Antibody Fv designs against a MucR family transcriptional regulator

Target, a MucR family transcriptional regulator from Rhodobacterales: MSGTGAGDGSGRGLRPRPAVPVETSVTPDYIICLETGRKLVLLRRHLRERLNLTPEEYRRKWGLPPEYPMAAPNYARKRAQIYP

Starting Fv (heavy chain HC and light chain LC, each numbered sequentially): VH: EVQLQESGPSLVKPSQTLSLTCSVTGDSDTDGAWSWIRKFPGNKLEYMGYILYSGYTVYHPSLKSRISITRDTSKNQYYLQLNSVTTEDTATYYCARNSLKYWGQGTSVTVSS VL: DIVLTQSPATLSVTPGDSVSLSCRASQSVDDDLHWYQQKSHESPRLLIKYASERASGIPSRFSGSGSGTDFTLSINSVETEDFGMYFCQQRKDETRTFGGGTKLEIK

Predicted complex (target, then binder):
Amino acid sequence: MSGTGAGDGSGRGLRPRPAVPVETSVTPDYIICLETGRKLVLLRRHLRERLNLTPEEYRRKWGLPPEYPMAAPNYARKRAQIYP
Amino acid sequence: EVQLQESGPSLVKPSQTLSLTCSVTGDSDTDGAWSWIRKFPGNKLEYMGYILYSGYTVYHPSLKSRISITRDTSKNQYYLQLNSVTTEDTATYYCARNSLKYWGQGTSVTVSS
Amino acid sequence: DIVLTQSPATLSVTPGDSVSLSCRASQSVDDDLHWYQQKSHESPRLLIKYASERASGIPSRFSGSGSGTDFTLSINSVETEDFGMYFCQQRKDETRTFGGGTKLEIK
């Protein structure tokens, strides 16, 4: 599906439409990137390496709370058990 | 292999608009970022801004009033416009991709009467 | 704006020497500090990303260290192809500022 949003050169500052609704973007096993629609376990790496975005810039762009995860919850839980 | 090439005029007069094109080959990726960077005489680099495939742009604050970065995804081309140039905009201009992993060869632009 | 100060401005060495290049940030950039090499008549090349991670294809004689405000690029046993300019860049905020560069030249 093709969406159009702010940033086409118009400079109006309108917030573009996310690839999926924010409230459905996080599941226990993956996060959907609001910019690209990709299903990811490691959102932070995708943002930093492909999109030139920091997690803070991403959260600010999409109006996300500071606790919005940068990795799938199940992955973060398993990692915390291995590296307490 | 991803290749980027800048093109545009090598000479622009003060007060005119500088327009450059970045042509991308070897990748049709839809989840990347495309940046413009310039290098002034004296080896000073300045990050100018970038555009995402979605059209979202981020500009260096000092350039915000006169820079525009746009794209045409059907041509896989990315554009820089810099309005109201002065001699201080004389530089080599580069496009780069994916958090500056891939760089074009650069194009030299002189702003002079 | 986050200012990056590189030192020294010029470093004259003989091939085989080991060197360290400094980059200091005016405020913390966490690990969002990256190093580039630019040789004469070439485009910049990404060497080190996120302070210490070598980019793909970069020789092991290059290494990076530091976090926060104080960062170092080390070149162990400089080779003749290493002469040129070295720049650090922060990507913590939208200015994505570069340092002023260090010129590595043959003594």

All structures and binding effects here were computed rather than measured, and may be mistaken.

1. HC D31R + LC R91F was predicted to impair binding relative to the starting Fv, the initial template. In CDR-H1, HC Asp31 had formed salt bridges with target Arg38 and Arg50, whereas arginine only grazed Thr36. In CDR-L3, LC Phe91 packed against target Arg48, Asn52, Leu53 and Thr54, improving on arginine's faint contact. However, the Fv shifted and HC Ala33 lost its backbone hydrogen bond to target Arg50. These losses may have outweighed the new packing.

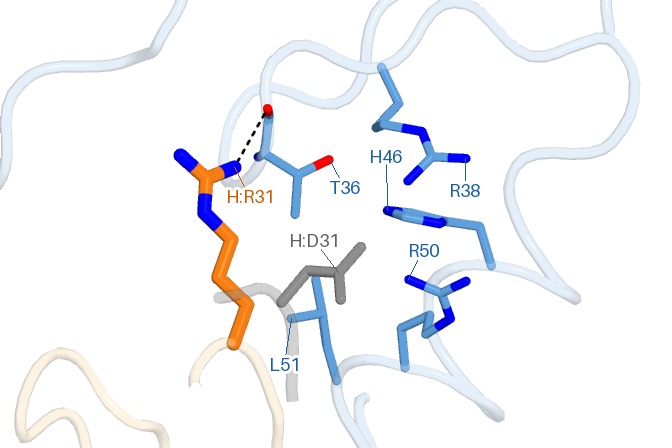
HC D31R near target Thr36, Arg38 and Arg50, with the old side chain gray, the new one orange and target residues blue. In every panel, a dashed line is a polar contact in that particular model; the text goes by what most predictions agree on, which may be fewer bonds.

2. HC L52F + LC D31E was expected to be a much weaker binder, and no reliable pose emerged. HC Leu52 (CDR-H2) had rested against target Glu35 and Leu51, while LC Asp31 (CDR-L1) had paired with target Arg44 and Arg48. Both substitutions kept the chemistry but added size, so either site may have little spare room.

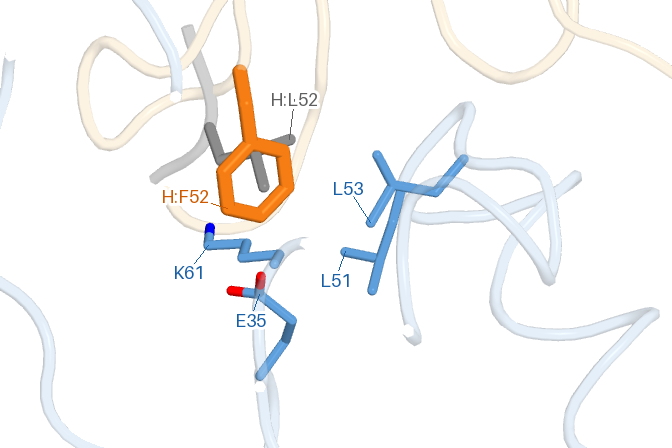
HC L52F with target Glu35, Leu51, Leu53 and Lys61.

3. HC Y56W + HC S99K was far less likely to bind, by the model, which could not place it with confidence. HC Tyr56 (CDR-H2) had lain against target Lys61, and HC Ser99 (CDR-H3) had hydrogen-bonded to the target backbone at Arg48 and Asn52. A bulkier ring or a long cation beside this arginine-rich helix could each have been responsible.

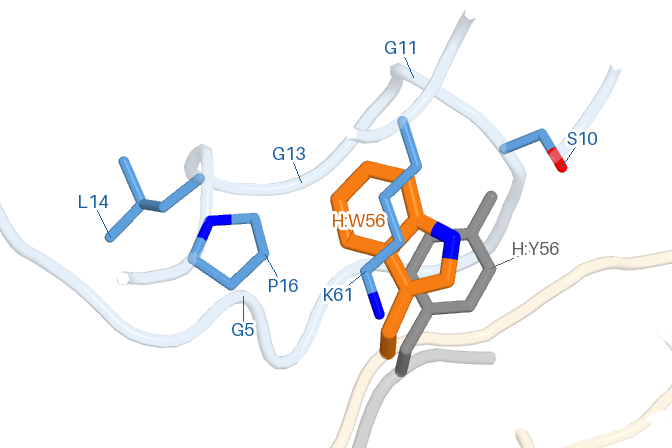
HC Y56W with target Leu14, Pro16 and Lys61.

4. HC A33W + LC R91H was computed to be unfavorable. HC Ala33 (CDR-H1) had touched target Leu51 and bonded backbone to backbone with Arg50. Tryptophan spread over target Glu49 through Asn52 but lacked that bond. LC His91 added packing and a hydrogen bond to target Asn52, yet the Fv moved, breaking the salt bridges of HC Asp29 to target Arg50 and HC Asp31 to target Arg38. The indole may have been too large for this close approach.

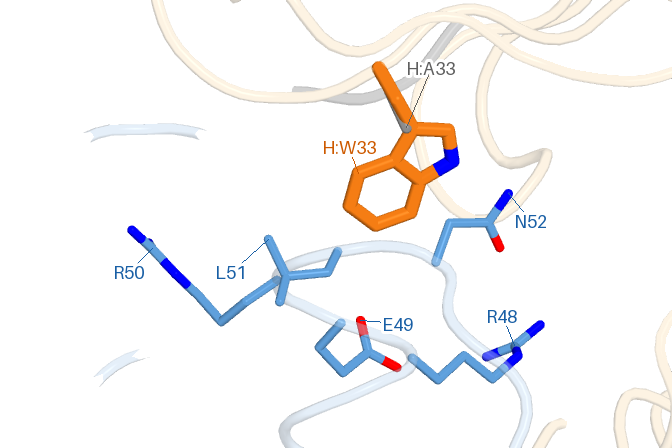
HC A33W with target Arg48 through Asn52, the old binder overlaid on the new pose.

5. HC G32W + HC Y53P + HC N98G + LC R91F was predicted to improve binding and became the template. HC Trp32 (CDR-H1) packed against target Arg50, which glycine had only brushed. HC Pro53 (CDR-H2) met target Glu35 and Leu51, where tyrosine had made no lasting contact, and LC Phe91 settled onto target Asn52 and Thr54. HC Gly98 (CDR-H3) stayed marginal, although neighboring HC Ser99 gained a backbone hydrogen bond with target Glu49. Better packing plausibly helped, but no substitution could be credited alone.

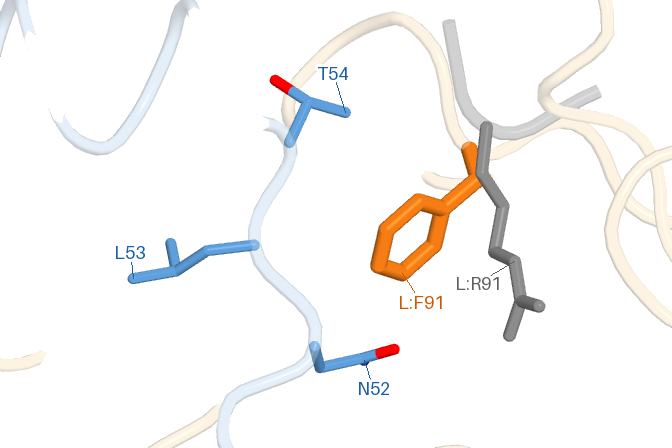
LC R91F with target Asn52, Leu53 and Thr54.

6. HC W32A + LC F91R was expected to be a weaker binder than the new template. HC Ala32 only skimmed target Arg50, as LC Arg91 did target Asn52 and Thr54. The pose changed, and LC Asp32 lost its salt bridge to target Arg48. This suggested that at least one of the aromatic rings helped seat the Fv.

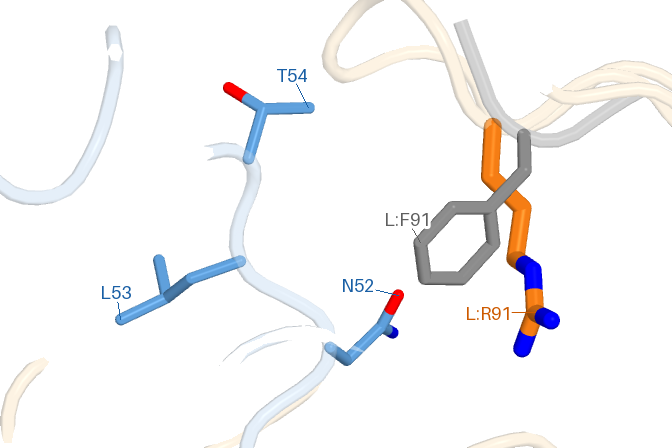
LC F91R with target Asn52, Leu53 and Thr54.

7. HC Y56T was computed to be favorable and was carried forward. Tyrosine had packed against target Ala6 and Lys61. Threonine gave up Ala6 but kept the Lys61 packing and added a hydrogen bond to it. Its shorter side chain probably put a hydroxyl where the lysine could use it.

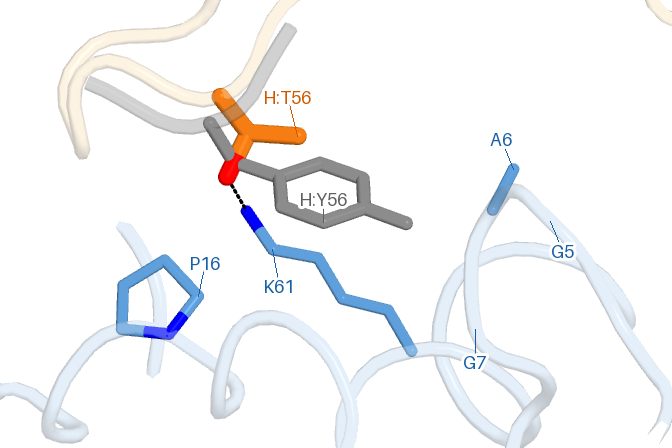
HC Y56T with target Ala6, Pro16 and Lys61.

8. HC D31Y + HC T56E + HC G98Y + LC F91Y was predicted to impair binding severely, leaving no dependable pose. The design removed the HC Asp31 salt bridge to target Arg38 and replaced the threonine bonded to target Lys61. It also put a ring at HC 98, near target Glu49 and Arg50, and a hydroxyl on the LC ring facing target Asn52 through Thr54. Crowding was possible, but the cause could not be assigned.

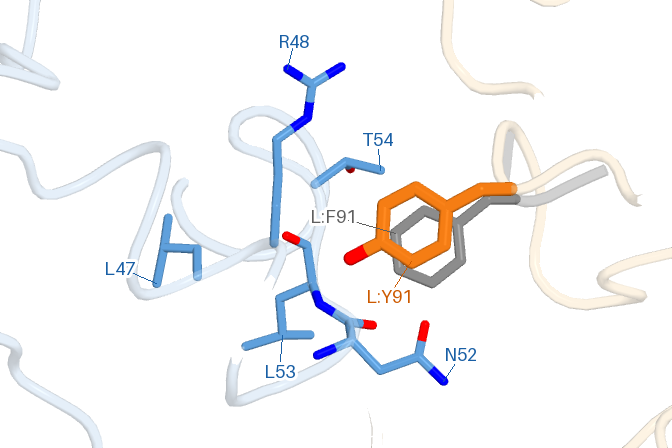
LC F91Y with target Arg48, Asn52, Leu53 and Thr54.

9. HC D31R + LC T95P was more likely to bind, by the model, and became the template. HC Arg31 gave up aspartate's salt bridge but packed along target Thr36 and Arg38, despite the like charge, and hydrogen-bonded to the Thr36 backbone. LC 95 (CDR-L3) made no stable contact before or after, though proline may have stiffened the loop. LC Tyr50 gained a hydrogen bond to target Glu49, while LC Phe91 left target Asn52 and Thr54. The contrast with design 1 suggested that the fit of HC Arg31 depended on its surroundings.

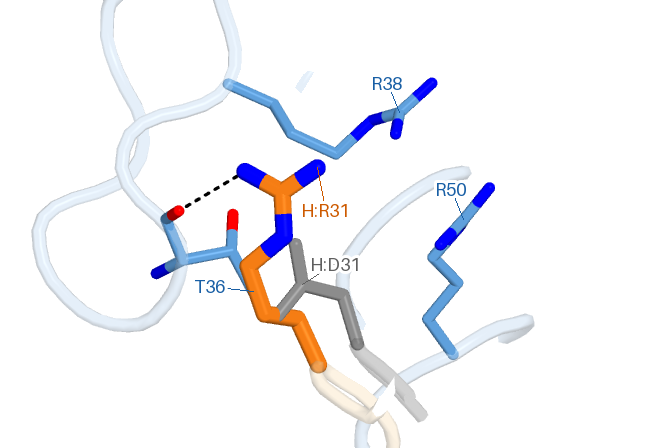
HC D31R with target Thr36, Arg38 and Arg50.

10. HC K101D was computed to be about neutral, and the template was kept. Neither residue at this CDR-H3 position made steady contact with the target, which probably explained why reversing the charge mattered so little.

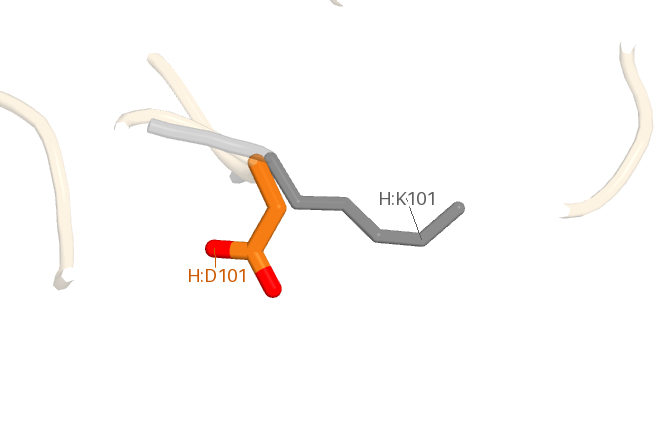
HC K101D, with no target residue near enough to be drawn.

11. HC P53A + LC F91E was expected to be a far weaker binder and gave no trustworthy pose. HC Pro53 had packed against target Glu35 and Leu51, and LC Phe91 against target Arg48. Glutamate might have paired with that arginine, but any such gain apparently could not offset losing both rings.

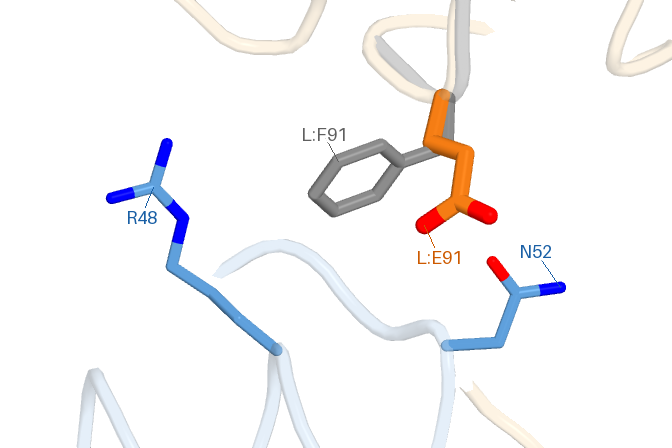
LC F91E with target Arg48 and Asn52, the variant overlaid on the earlier pose.

12. HC L52N + LC E53P was computed to be strongly unfavorable. HC Asn52 still touched target Glu35 but lost leucine's contacts with target Leu51 and Leu53. In CDR-L2, LC Pro53 made no steady contact, whereas glutamate had formed a salt bridge with target Arg45. Losing either the hydrophobic packing or the charge pair could have been costly.

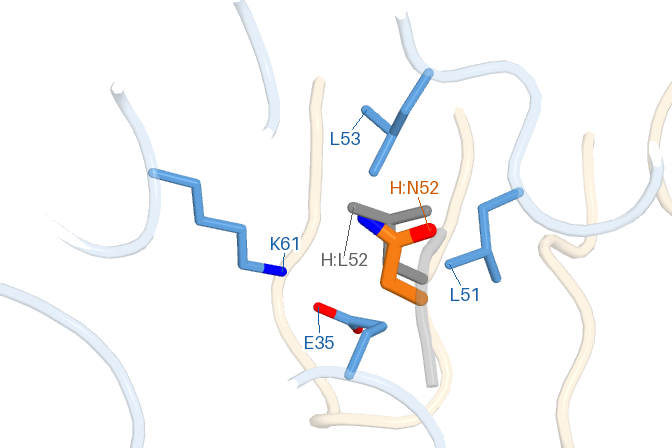
HC L52N with target Glu35, Leu51, Leu53 and Lys61.

13. HC T57D + HC G98R was predicted to impair binding greatly. HC Thr57 (CDR-H2) had grazed target Asp8 and Gly9, and aspartate lost even that. HC Arg98 reached target Asn52, but HC Tyr47 lost its hydrogen bond to that residue and HC Tyr50 its packing there. The long side chain may have intruded on an already well-filled site.

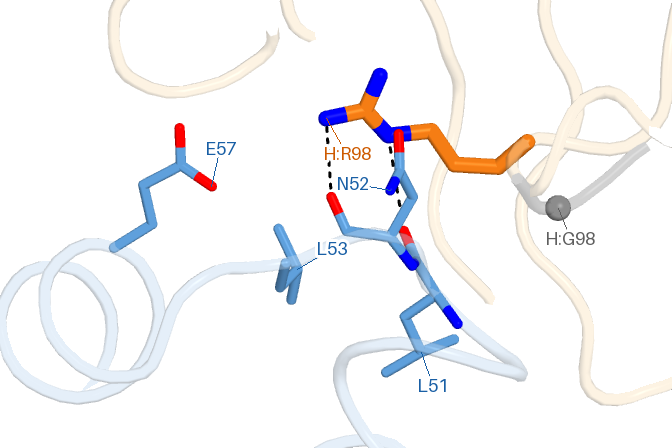
HC G98R with target Leu51, Asn52, Leu53 and Glu57, the old binder overlaid on the new pose.

14. HC S54V + HC G98A + LC D31I + LC R96K was much less likely to bind, by the model. HC Val54 (CDR-H2) packed against target Pro16, Glu35 and Trp62 but lacked serine's hydrogen bonds to Glu35 and Lys61. HC Ala98 gained packing with target Arg50, while LC Ile31 lost the salt bridge to target Arg48. LC Lys96 (CDR-L3) only brushed target Asn52 and Glu57, which arginine had held through hydrogen bonds and a salt bridge. The added packing seemed a poor substitute for these polar contacts.

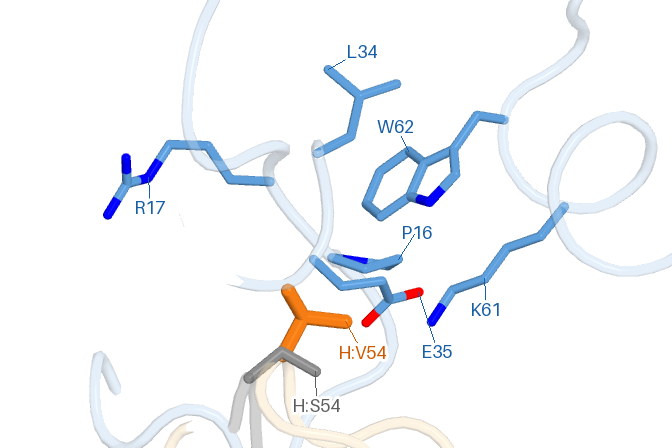
HC S54V with target Pro16, Glu35, Lys61 and Trp62.

15. LC R96S was predicted to impair binding sharply. Serine kept neither the hydrogen bonds to the side chain and backbone of target Asn52 nor the salt bridge to target Glu57, and the Fv shifted. Arginine's long reach and branched guanidinium probably let it hold both residues at once.

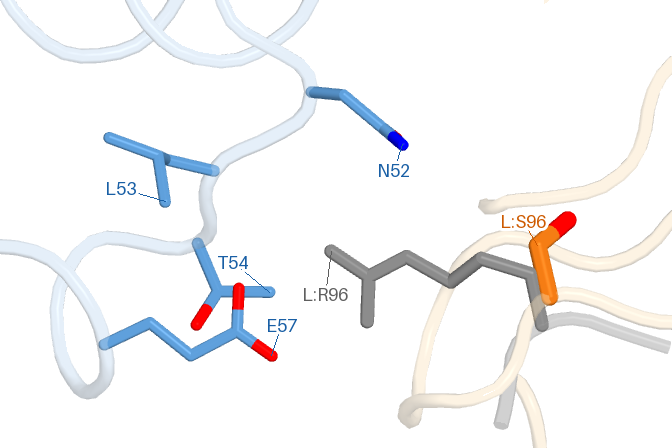
LC R96S with target Asn52, Leu53, Thr54 and Glu57.

Design 9 was the best overall, with a confidently modelled interface, and was expected to be a much stronger binder than the starting Fv. It carried HC D31R + G32W + Y53P + Y56T + N98G and LC R91F + T95P.

Final sequence: VH: EVQLQESGPSLVKPSQTLSLTCSVTGDSDTRWAWSWIRKFPGNKLEYMGYILPSGTTVYHPSLKSRISITRDTSKNQYYLQLNSVTTEDTATYYCARGSLKYWGQGTSVTVSS VL: DIVLTQSPATLSVTPGDSVSLSCRASQSVDDDLHWYQQKSHESPRLLIKYASERASGIPSRFSGSGSGTDFTLSINSVETEDFGMYFCQQFKDEPRTFGGGTKLEIK

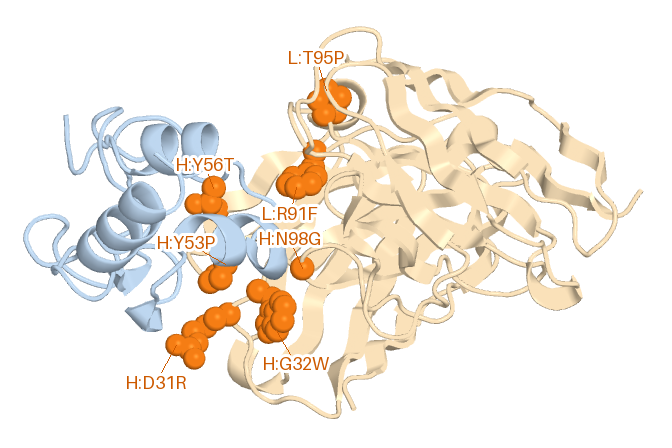
The final complex, with the target pale blue, the binder pale orange and side chains that differ from the start as orange spheres.

The predictions favored a binder centered on the target's Arg48 to Leu51 helical stretch and the adjoining Asn52. The clearest single-substitution evidence supported arginine at LC 96, linking target Asn52 and Glu57, and threonine at HC 56, bonded to target Lys61. HC Tyr47 and HC Tyr50 also hydrogen-bonded to target Asn52.

The remaining preferences were inferred from contacts and combined substitutions. Target arginines were met by acids (HC Asp29, LC Asp31, LC Asp32, LC Glu53) and aromatic rings (HC Trp32, LC Tyr50, LC Phe91). Target Leu51 and Glu35 suited compact nonpolar residues, HC Leu52 and HC Pro53, with HC Ser54 supplying hydrogen bonds to Glu35. Small residues at HC 33 and HC 99 allowed backbone pairing with the helix.

The predictions argued against bulk at HC 33, 98 and 99, against altering the size or polarity of HC Leu52, and against trading salt bridges and hydrogen bonds for packing alone. Charge by itself was an unreliable guide, since the best design placed HC Arg31 beside target Arg38.